# Reading the interface of a designed minibinder

The target is a carrier domain-containing protein from a Bacillota bacterium, possibly just one domain of it.

Target sequence: MIQCHITEILHKKFGVSDKLLIARNWDEPLTGNLFRFSGVDLAYLFFELELVFEMRITSHYLDSYGFCSINSIAEIIRRCITYPQSC

Starting binder sequence: SVEDLIDRVLTLLEERADDEVAEELRALWFLRDLMPGDRGRRREELEELVDQAEALGESISPAEAAAIAERLREVARRIAEEEFRRRRRRRR

All structures and binding outcomes here are computed predictions, and none is an experimental measurement.

## 1. Glu81Asp

Glu81, in the binder's fourth helix, rests against the target's Tyr44. What happens when it is shortened to aspartate?

Result: The variant ranks lower than the template, meaning the best design so far, which here is the starting sequence. Asp81 only grazes Tyr44. The charge is unchanged, so the likely cost is the lost methylene group that helps glutamate reach the ring.

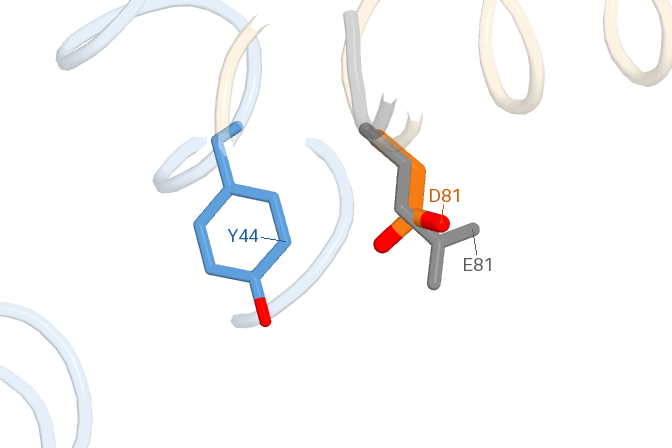
Glu81Asp beside the target's Tyr44, with the old side chain in gray, the new one in orange and target residues in blue. Only one of the repeated predictions is pictured each time, with dashes for its possible hydrogen bonds; the text counts only contacts that most of the models share.

## 2. Glu70Pro

The binder's Glu70, also in helix 4, forms a salt bridge with the target's Arg56. How does proline fare here?

Result: The modelled interaction gets weaker. Pro70 makes no lasting contact with the target, and farther away the binder's Pro36 loses touch with the target's Val40. Proline cannot pair with arginine and has no backbone NH for helical hydrogen bonding, so both charge and helix geometry may contribute.

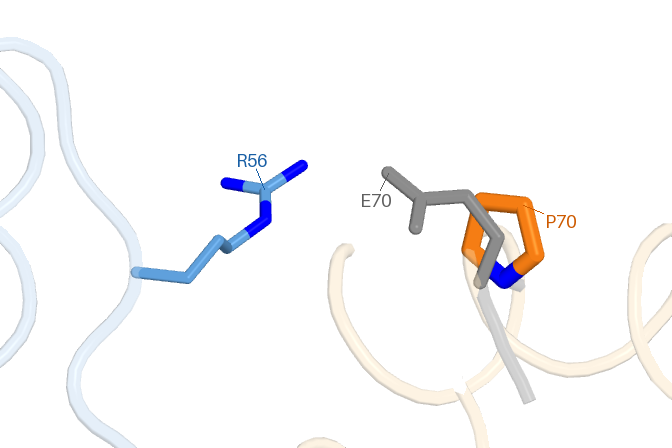
Glu70Pro and the target's Arg56.

## 3. Arg73Asp

Arg73 in binder helix 4 makes a salt bridge with the target's Glu50 and lies against the target's Arg56, despite their like charges. What does reversing its charge with aspartate do?

Result: This variant is a far poorer predicted binder. It cannot be placed on the target with confidence, so its contacts are unknown. Plausibly, losing the bridge and putting an acid near Glu50 outweighs any relief of repulsion from Arg56.

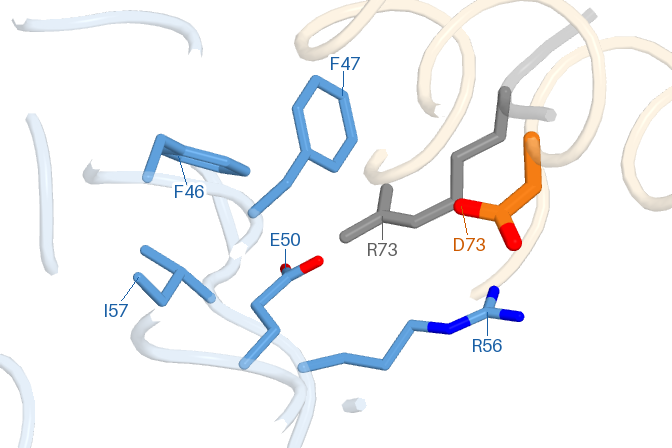
Arg73Asp, superimposed on the earlier design's pose, with the target's Phe46, Phe47, Glu50, Arg56 and Ile57.

## 4. Arg87Glu

Near the end of helix 4, the binder's Arg87 leans on the target's Val40. How does the design respond to glutamate in its place?

Result: The variant ranks higher and becomes the template. Glu87 keeps the Val40 contact and adds a hydrogen bond to the target's Ser38. Elsewhere, the binder's Ala80 and Arg88 settle against the target's Phe47 and Phe14, respectively. These gains appear to outweigh having a negative charge close to the target's Asp41.

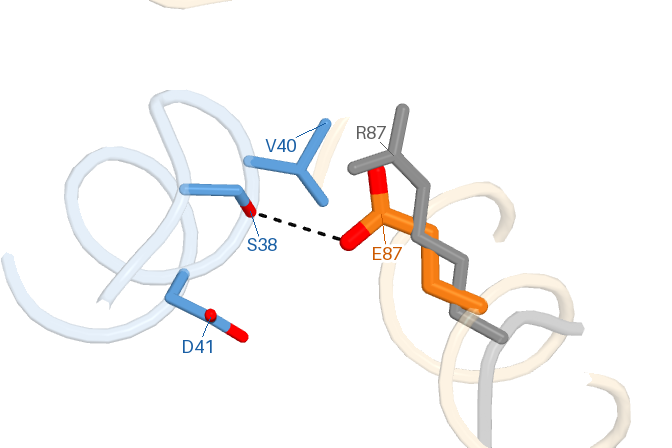
Arg87Glu with the target's Ser38, Val40 and Asp41.

## 5. Glu20Arg

Glu20, in the binder's second helix, has no persistent partner on the target. What is the effect of an arginine here?

Result: By the score, the variant is inferior to the template, which now carries Glu87. Arg20 hydrogen-bonds to the backbone of the target's Cys87, and a few other contacts appear. However, the binder's Phe30 parts from the target's Phe46, and its Leu34 from the target's Ala43. A bond at the edge may be poor compensation for looser hydrophobic packing.

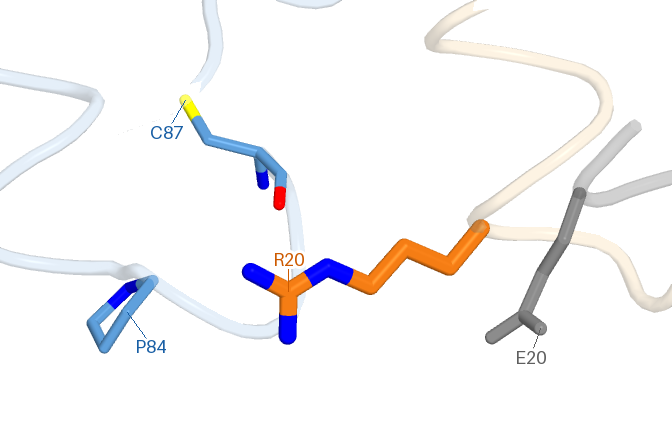
Glu20Arg near the target's Pro84 and Cys87.

## 6. Glu23Gln

In helix 2, the binder's Glu23 hydrogen-bonds to the target's Ser59. How does glutamine, similar in size but neutral, compare?

Result: It gives a poorer predicted binder. Gln23 lies against the target's Thr58, and its hydrogen bond with Ser59 runs from backbone to backbone. A charged carboxylate is generally a stronger hydrogen-bond acceptor than an amide, which may be why glutamate suits this spot.

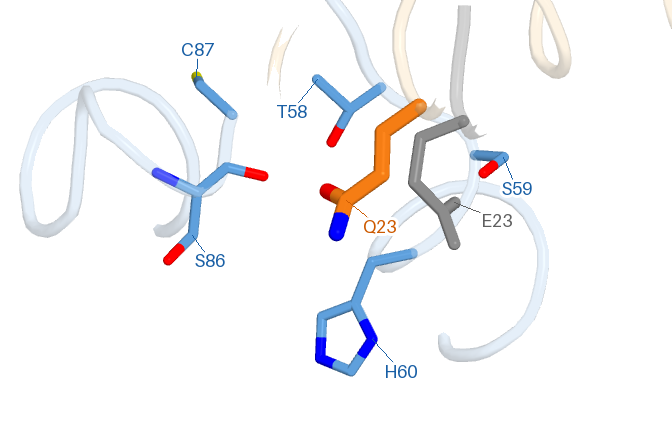
Glu23Gln among the target's Thr58, Ser59, His60, Ser86 and Cys87.

## 7. Glu24Ala

The next binder residue, Glu24, both packs against the target's Arg56 and forms a salt bridge with it. What follows from trimming it to alanine?

Result: The variant ranks below the template. Ala24 merely brushes the target's Arg56 and Thr58. The binder's Phe30, Leu34 and Arg88 also lose their respective contacts with the target's Phe46, Ala43 and Phe14. The salt bridge may therefore help seat the binder as a whole.

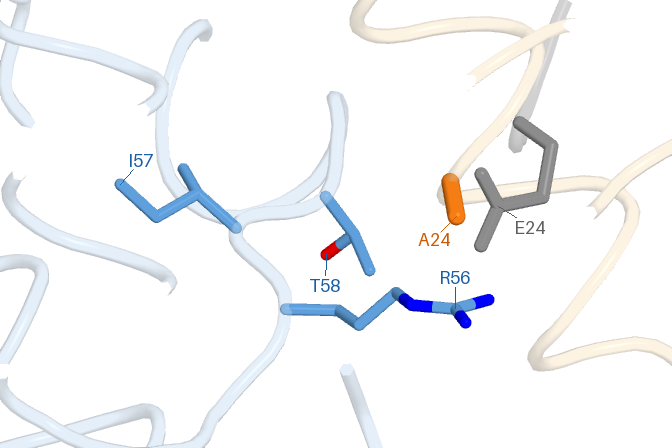
Glu24Ala alongside the target's Arg56, Ile57 and Thr58.

## 8. Arg77Lys

Arg77 in binder helix 4 lies against the ring of the target's Phe47. What changes with lysine, which is also long and positive?

Result: The modelled interaction weakens. Lys77 still touches Phe47, so the contacts alone do not explain the drop. One possibility is that arginine's flat guanidinium group covers an aromatic ring better than lysine's narrow tip.

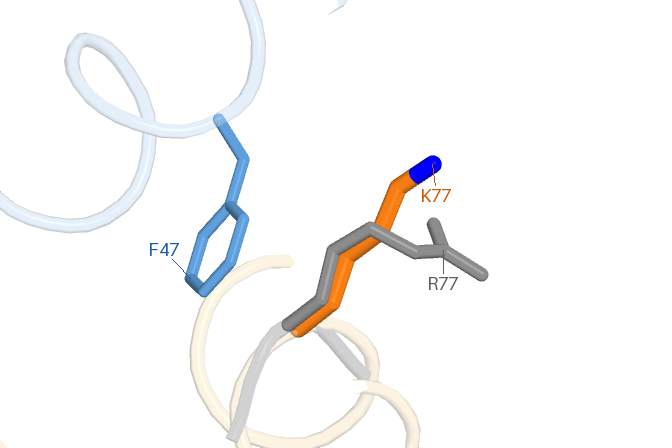
Arg77Lys next to the target's Phe47.

## 9. Leu34Phe

At the end of helix 2, the binder's Leu34 nestles against the target's Gly39, Leu42 and Ala43. How does the larger phenylalanine do?

Result: The substitution makes the design inferior by the score. Phe34 still meets Gly39 and Leu42 but no longer Ala43. A rigid, flat ring probably follows this surface less closely than a branched leucine does, even though both are hydrophobic.

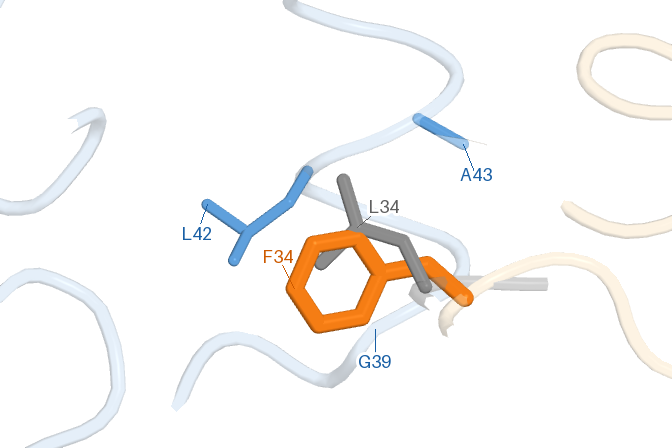
Leu34Phe with the target's Gly39, Leu42 and Ala43.

## 10. Glu70Asp

The template still has Glu70 in helix 4, paired with the target's Arg56. What if aspartate supplies the negative charge?

Result: The variant ranks lower, although Asp70 keeps the salt bridge. The contacts offer no clear cause. The shorter side chain may pair at a less favorable angle, and aspartate, like the proline tried earlier, is less suited to a helix than glutamate.

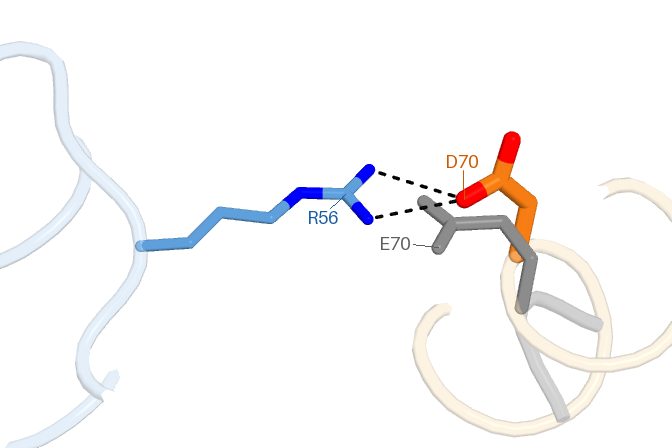
Glu70Asp and the target's Arg56.

## 11. Pro36Ala

Pro36, in the binder loop after helix 2, touches the target's Val40. What does the more flexible alanine do to the design?

Result: The modelled interaction becomes much weaker. Ala36 has no stable contact with the target, and a hydrogen bond gained between the binder's Glu23 and the backbone of the target's His60 does not compensate. Proline restricts its own backbone, so it may shape this loop as well as offering a nonpolar surface.

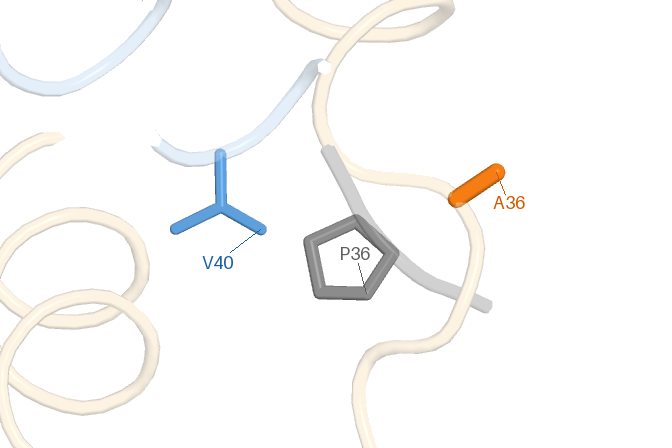
Pro36Ala near the target's Val40.

## 12. Leu34Thr

The binder's Leu34 covers the target's Gly39, Leu42 and Ala43 from helix 2. How does a small, polar threonine compare?

Result: The variant is far inferior by the score. Thr34 reaches only Gly39, leaving Leu42 and Ala43 behind. Taken with the phenylalanine variant, this suggests that the site needs both hydrophobic bulk and the appropriate shape, and that a small polar residue costs more than an oversized nonpolar one.

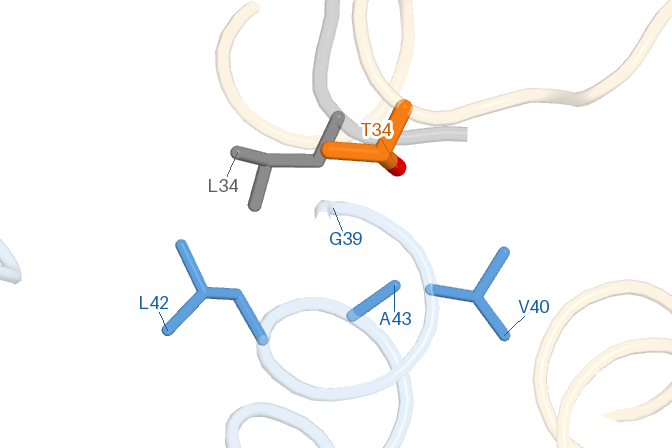
Leu34Thr with the target's Gly39, Val40, Leu42 and Ala43.

## 13. Phe30Ile

Phe30 in binder helix 2 sits in a hydrophobic cluster formed by the target's Phe46, Leu62 and Phe67. What happens with isoleucine, nonpolar but not aromatic?

Result: The design ranks far lower. Ile30 keeps Leu62 and touches the target's Ser59, but loses both phenylalanines. The binder's Leu28 newly meets the target's Phe47, which does not rescue it. The cluster seems to need the reach and broad face of an aromatic ring.

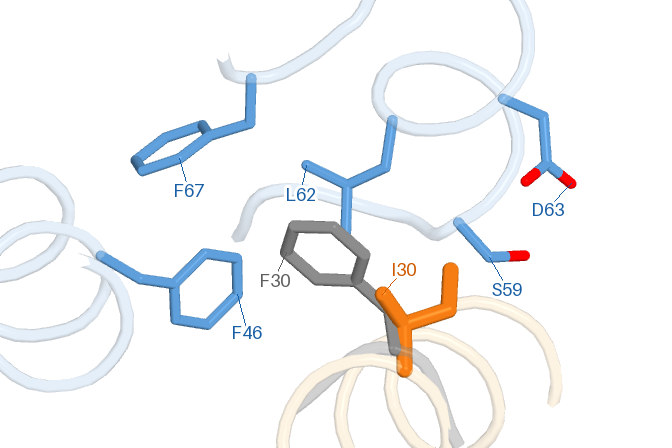
Phe30Ile among the target's Phe46, Ser59, Leu62, Asp63 and Phe67.

## 14. Glu24Lys

Glu24 in binder helix 2 is a salt-bridge partner of the target's Arg56. What is the effect of a positive lysine here?

Result: The variant is a much poorer predicted binder. Lys24 leaves Arg56 and touches the target's Cys87 instead. The drop is larger than with alanine, which fits the idea that alanine only removes an attraction while lysine also introduces repulsion.

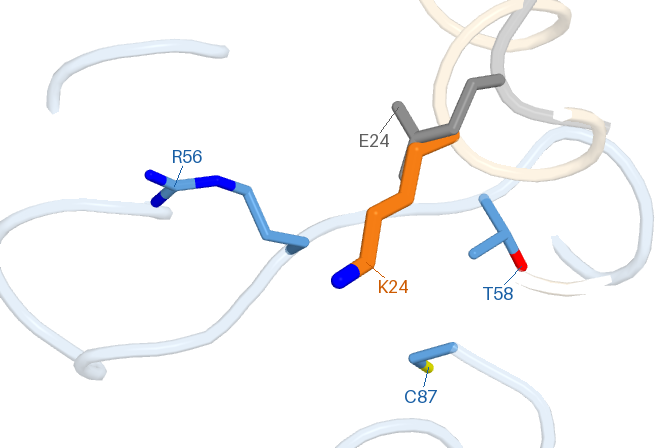
Glu24Lys with the target's Arg56, Thr58 and Cys87.

## 15. Phe84Glu

In helix 4, the binder's Phe84 packs against the target's Phe14 and Tyr44. How does glutamate fare beside these rings?

Result: The modelled interaction weakens sharply. Glu84 still touches both rings, but it also presses against the target's negatively charged Asp41. Lost aromatic packing and like-charge repulsion probably both contribute. Glu87 is near Asp41 too, but it gains a hydrogen bond and displaces no aromatic ring.

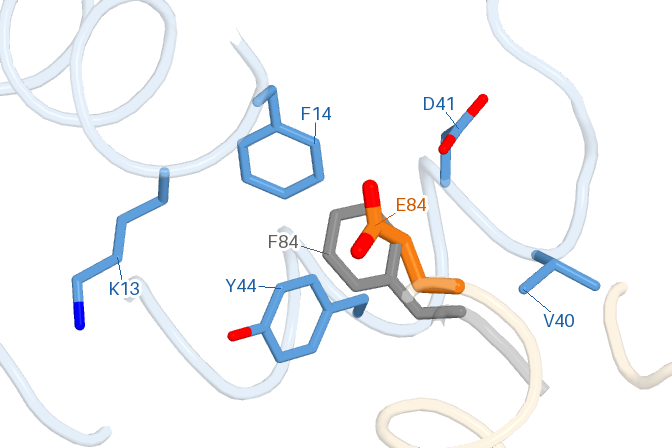
Phe84Glu surrounded by the target's Lys13, Phe14, Val40, Asp41 and Tyr44.

## 16. Arg77Ala

The binder's Arg77 rests on the target's Phe47 from helix 4. What happens when its side chain is cut back to a methyl group?

Result: The variant ranks far below the template. Ala77 still touches Phe47, as does the neighboring Ala76 now, so contact by itself is not enough. The order of arginine, then lysine, then alanine suggests that coverage of the ring matters, perhaps helped by attraction between a positive charge and the aromatic face.

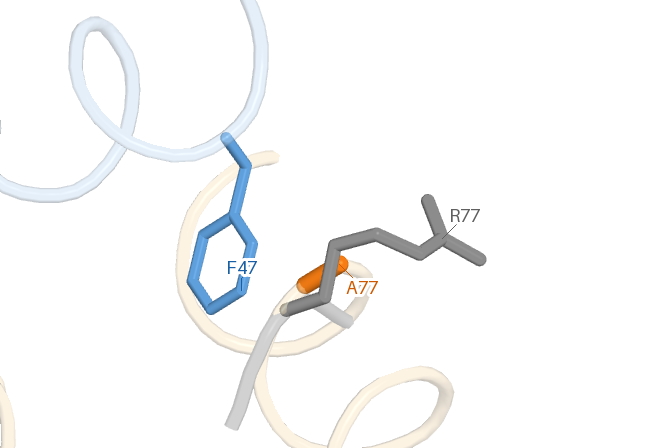
Arg77Ala beside the target's Phe47.

## 17. Arg73Trp

Arg73 in binder helix 4 bridges to the target's Glu50 while lying against its Arg56. How does a large, neutral tryptophan compare?

Result: By the score, it is far inferior. Trp73 packs against the target's Phe47 and Arg56, but the salt bridge is gone, and the binder's Phe30 and Leu34 slip off the target's Phe46 and Ala43. Both substitutions tried here remove the positive charge, pointing to the Glu50 pairing as the likely key feature.

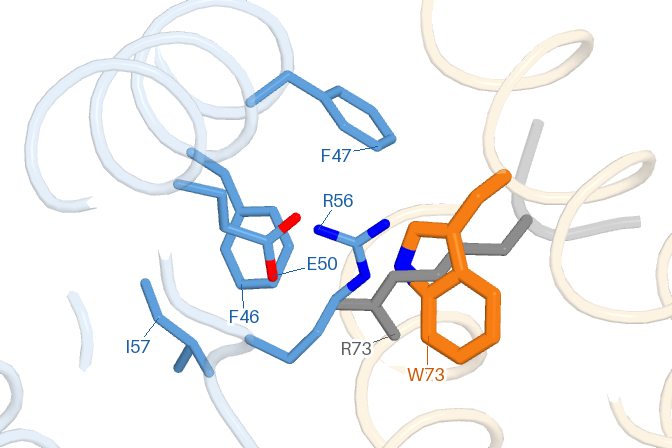
Arg73Trp with the target's Phe46, Phe47, Glu50, Arg56 and Ile57.

## 18. Ala76Leu

Ala76 in binder helix 4 makes only glancing contact with the target's Phe47. What does the bulkier leucine do here?

Result: The variant is a better predicted binder and becomes the template. Leu76 itself still only skims Phe47, so direct contact does not explain the gain. Elsewhere, the binder's Met35 now packs against the target's Val40. Leucine may subtly adjust how the binder's own helices fit together, though this is an inference.

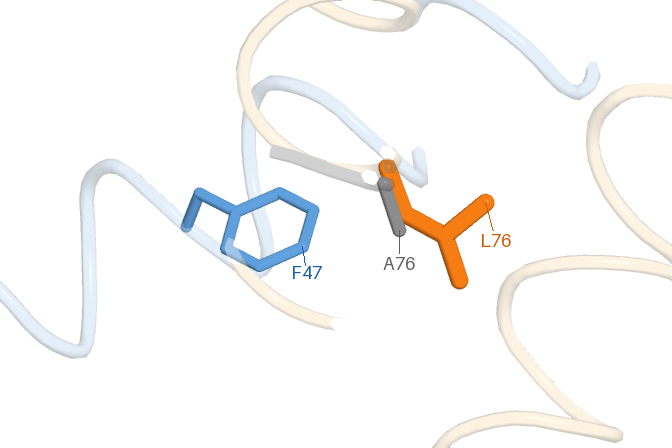
Ala76Leu near the target's Phe47.

## The best design

The best design carries Arg87Glu and Ala76Leu. It ranks far higher than the starting design, and its interface is predicted with confidence.

Final binder sequence: SVEDLIDRVLTLLEERADDEVAEELRALWFLRDLMPGDRGRRREELEELVDQAEALGESISPAEAAAIAERLREVLRRIAEEEFRRERRRRR

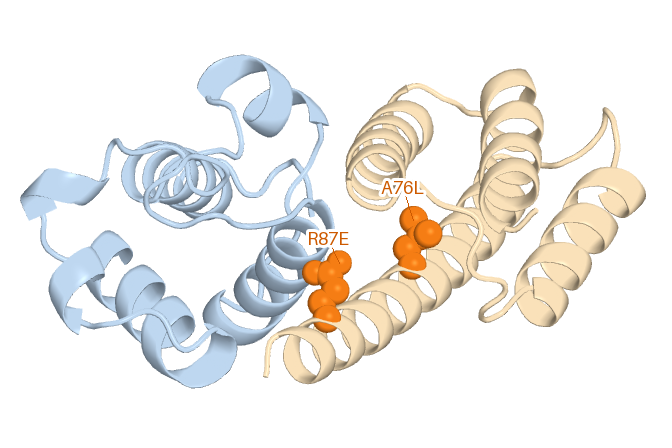
The whole final complex, with the target in pale blue, the binder in pale orange and side chains that differ from the start as orange spheres.

## What this target wants from a binder

The predictions favor a closely fitted hydrophobic center supplied by binder helices 2 and 4. An aromatic Phe30 suits the target's Phe46, Leu62 and Phe67, and Phe84 suits its Phe14 and Tyr44. Leucine fits best of the residues tried at binder position 34, against the target's Gly39, Leu42 and Ala43. The binder's Leu31 also belongs to this center, though it is never varied. Long side chains are preferred against the target's rings: Arg77 on Phe47 and Glu81 on Tyr44.

Around this center, the predictions favor matched polar partners. The binder's Glu24 and Glu70 pair with the target's Arg56, and its Arg73 with the target's Glu50. Glutamates at binder positions 23 and 87 hydrogen-bond to the target's Ser59 and Ser38, respectively. Pro36 and Leu76 are also favored in the binder, possibly for their effect on its shape.

The substitutions to avoid, by these predictions, are those that remove or reverse the paired charges, replace the aromatic rings or the loop proline, or shorten side chains that lie across the target. Even conservative swaps can rank lower, and a new contact is no guarantee of a gain, especially when existing hydrophobic packing loosens.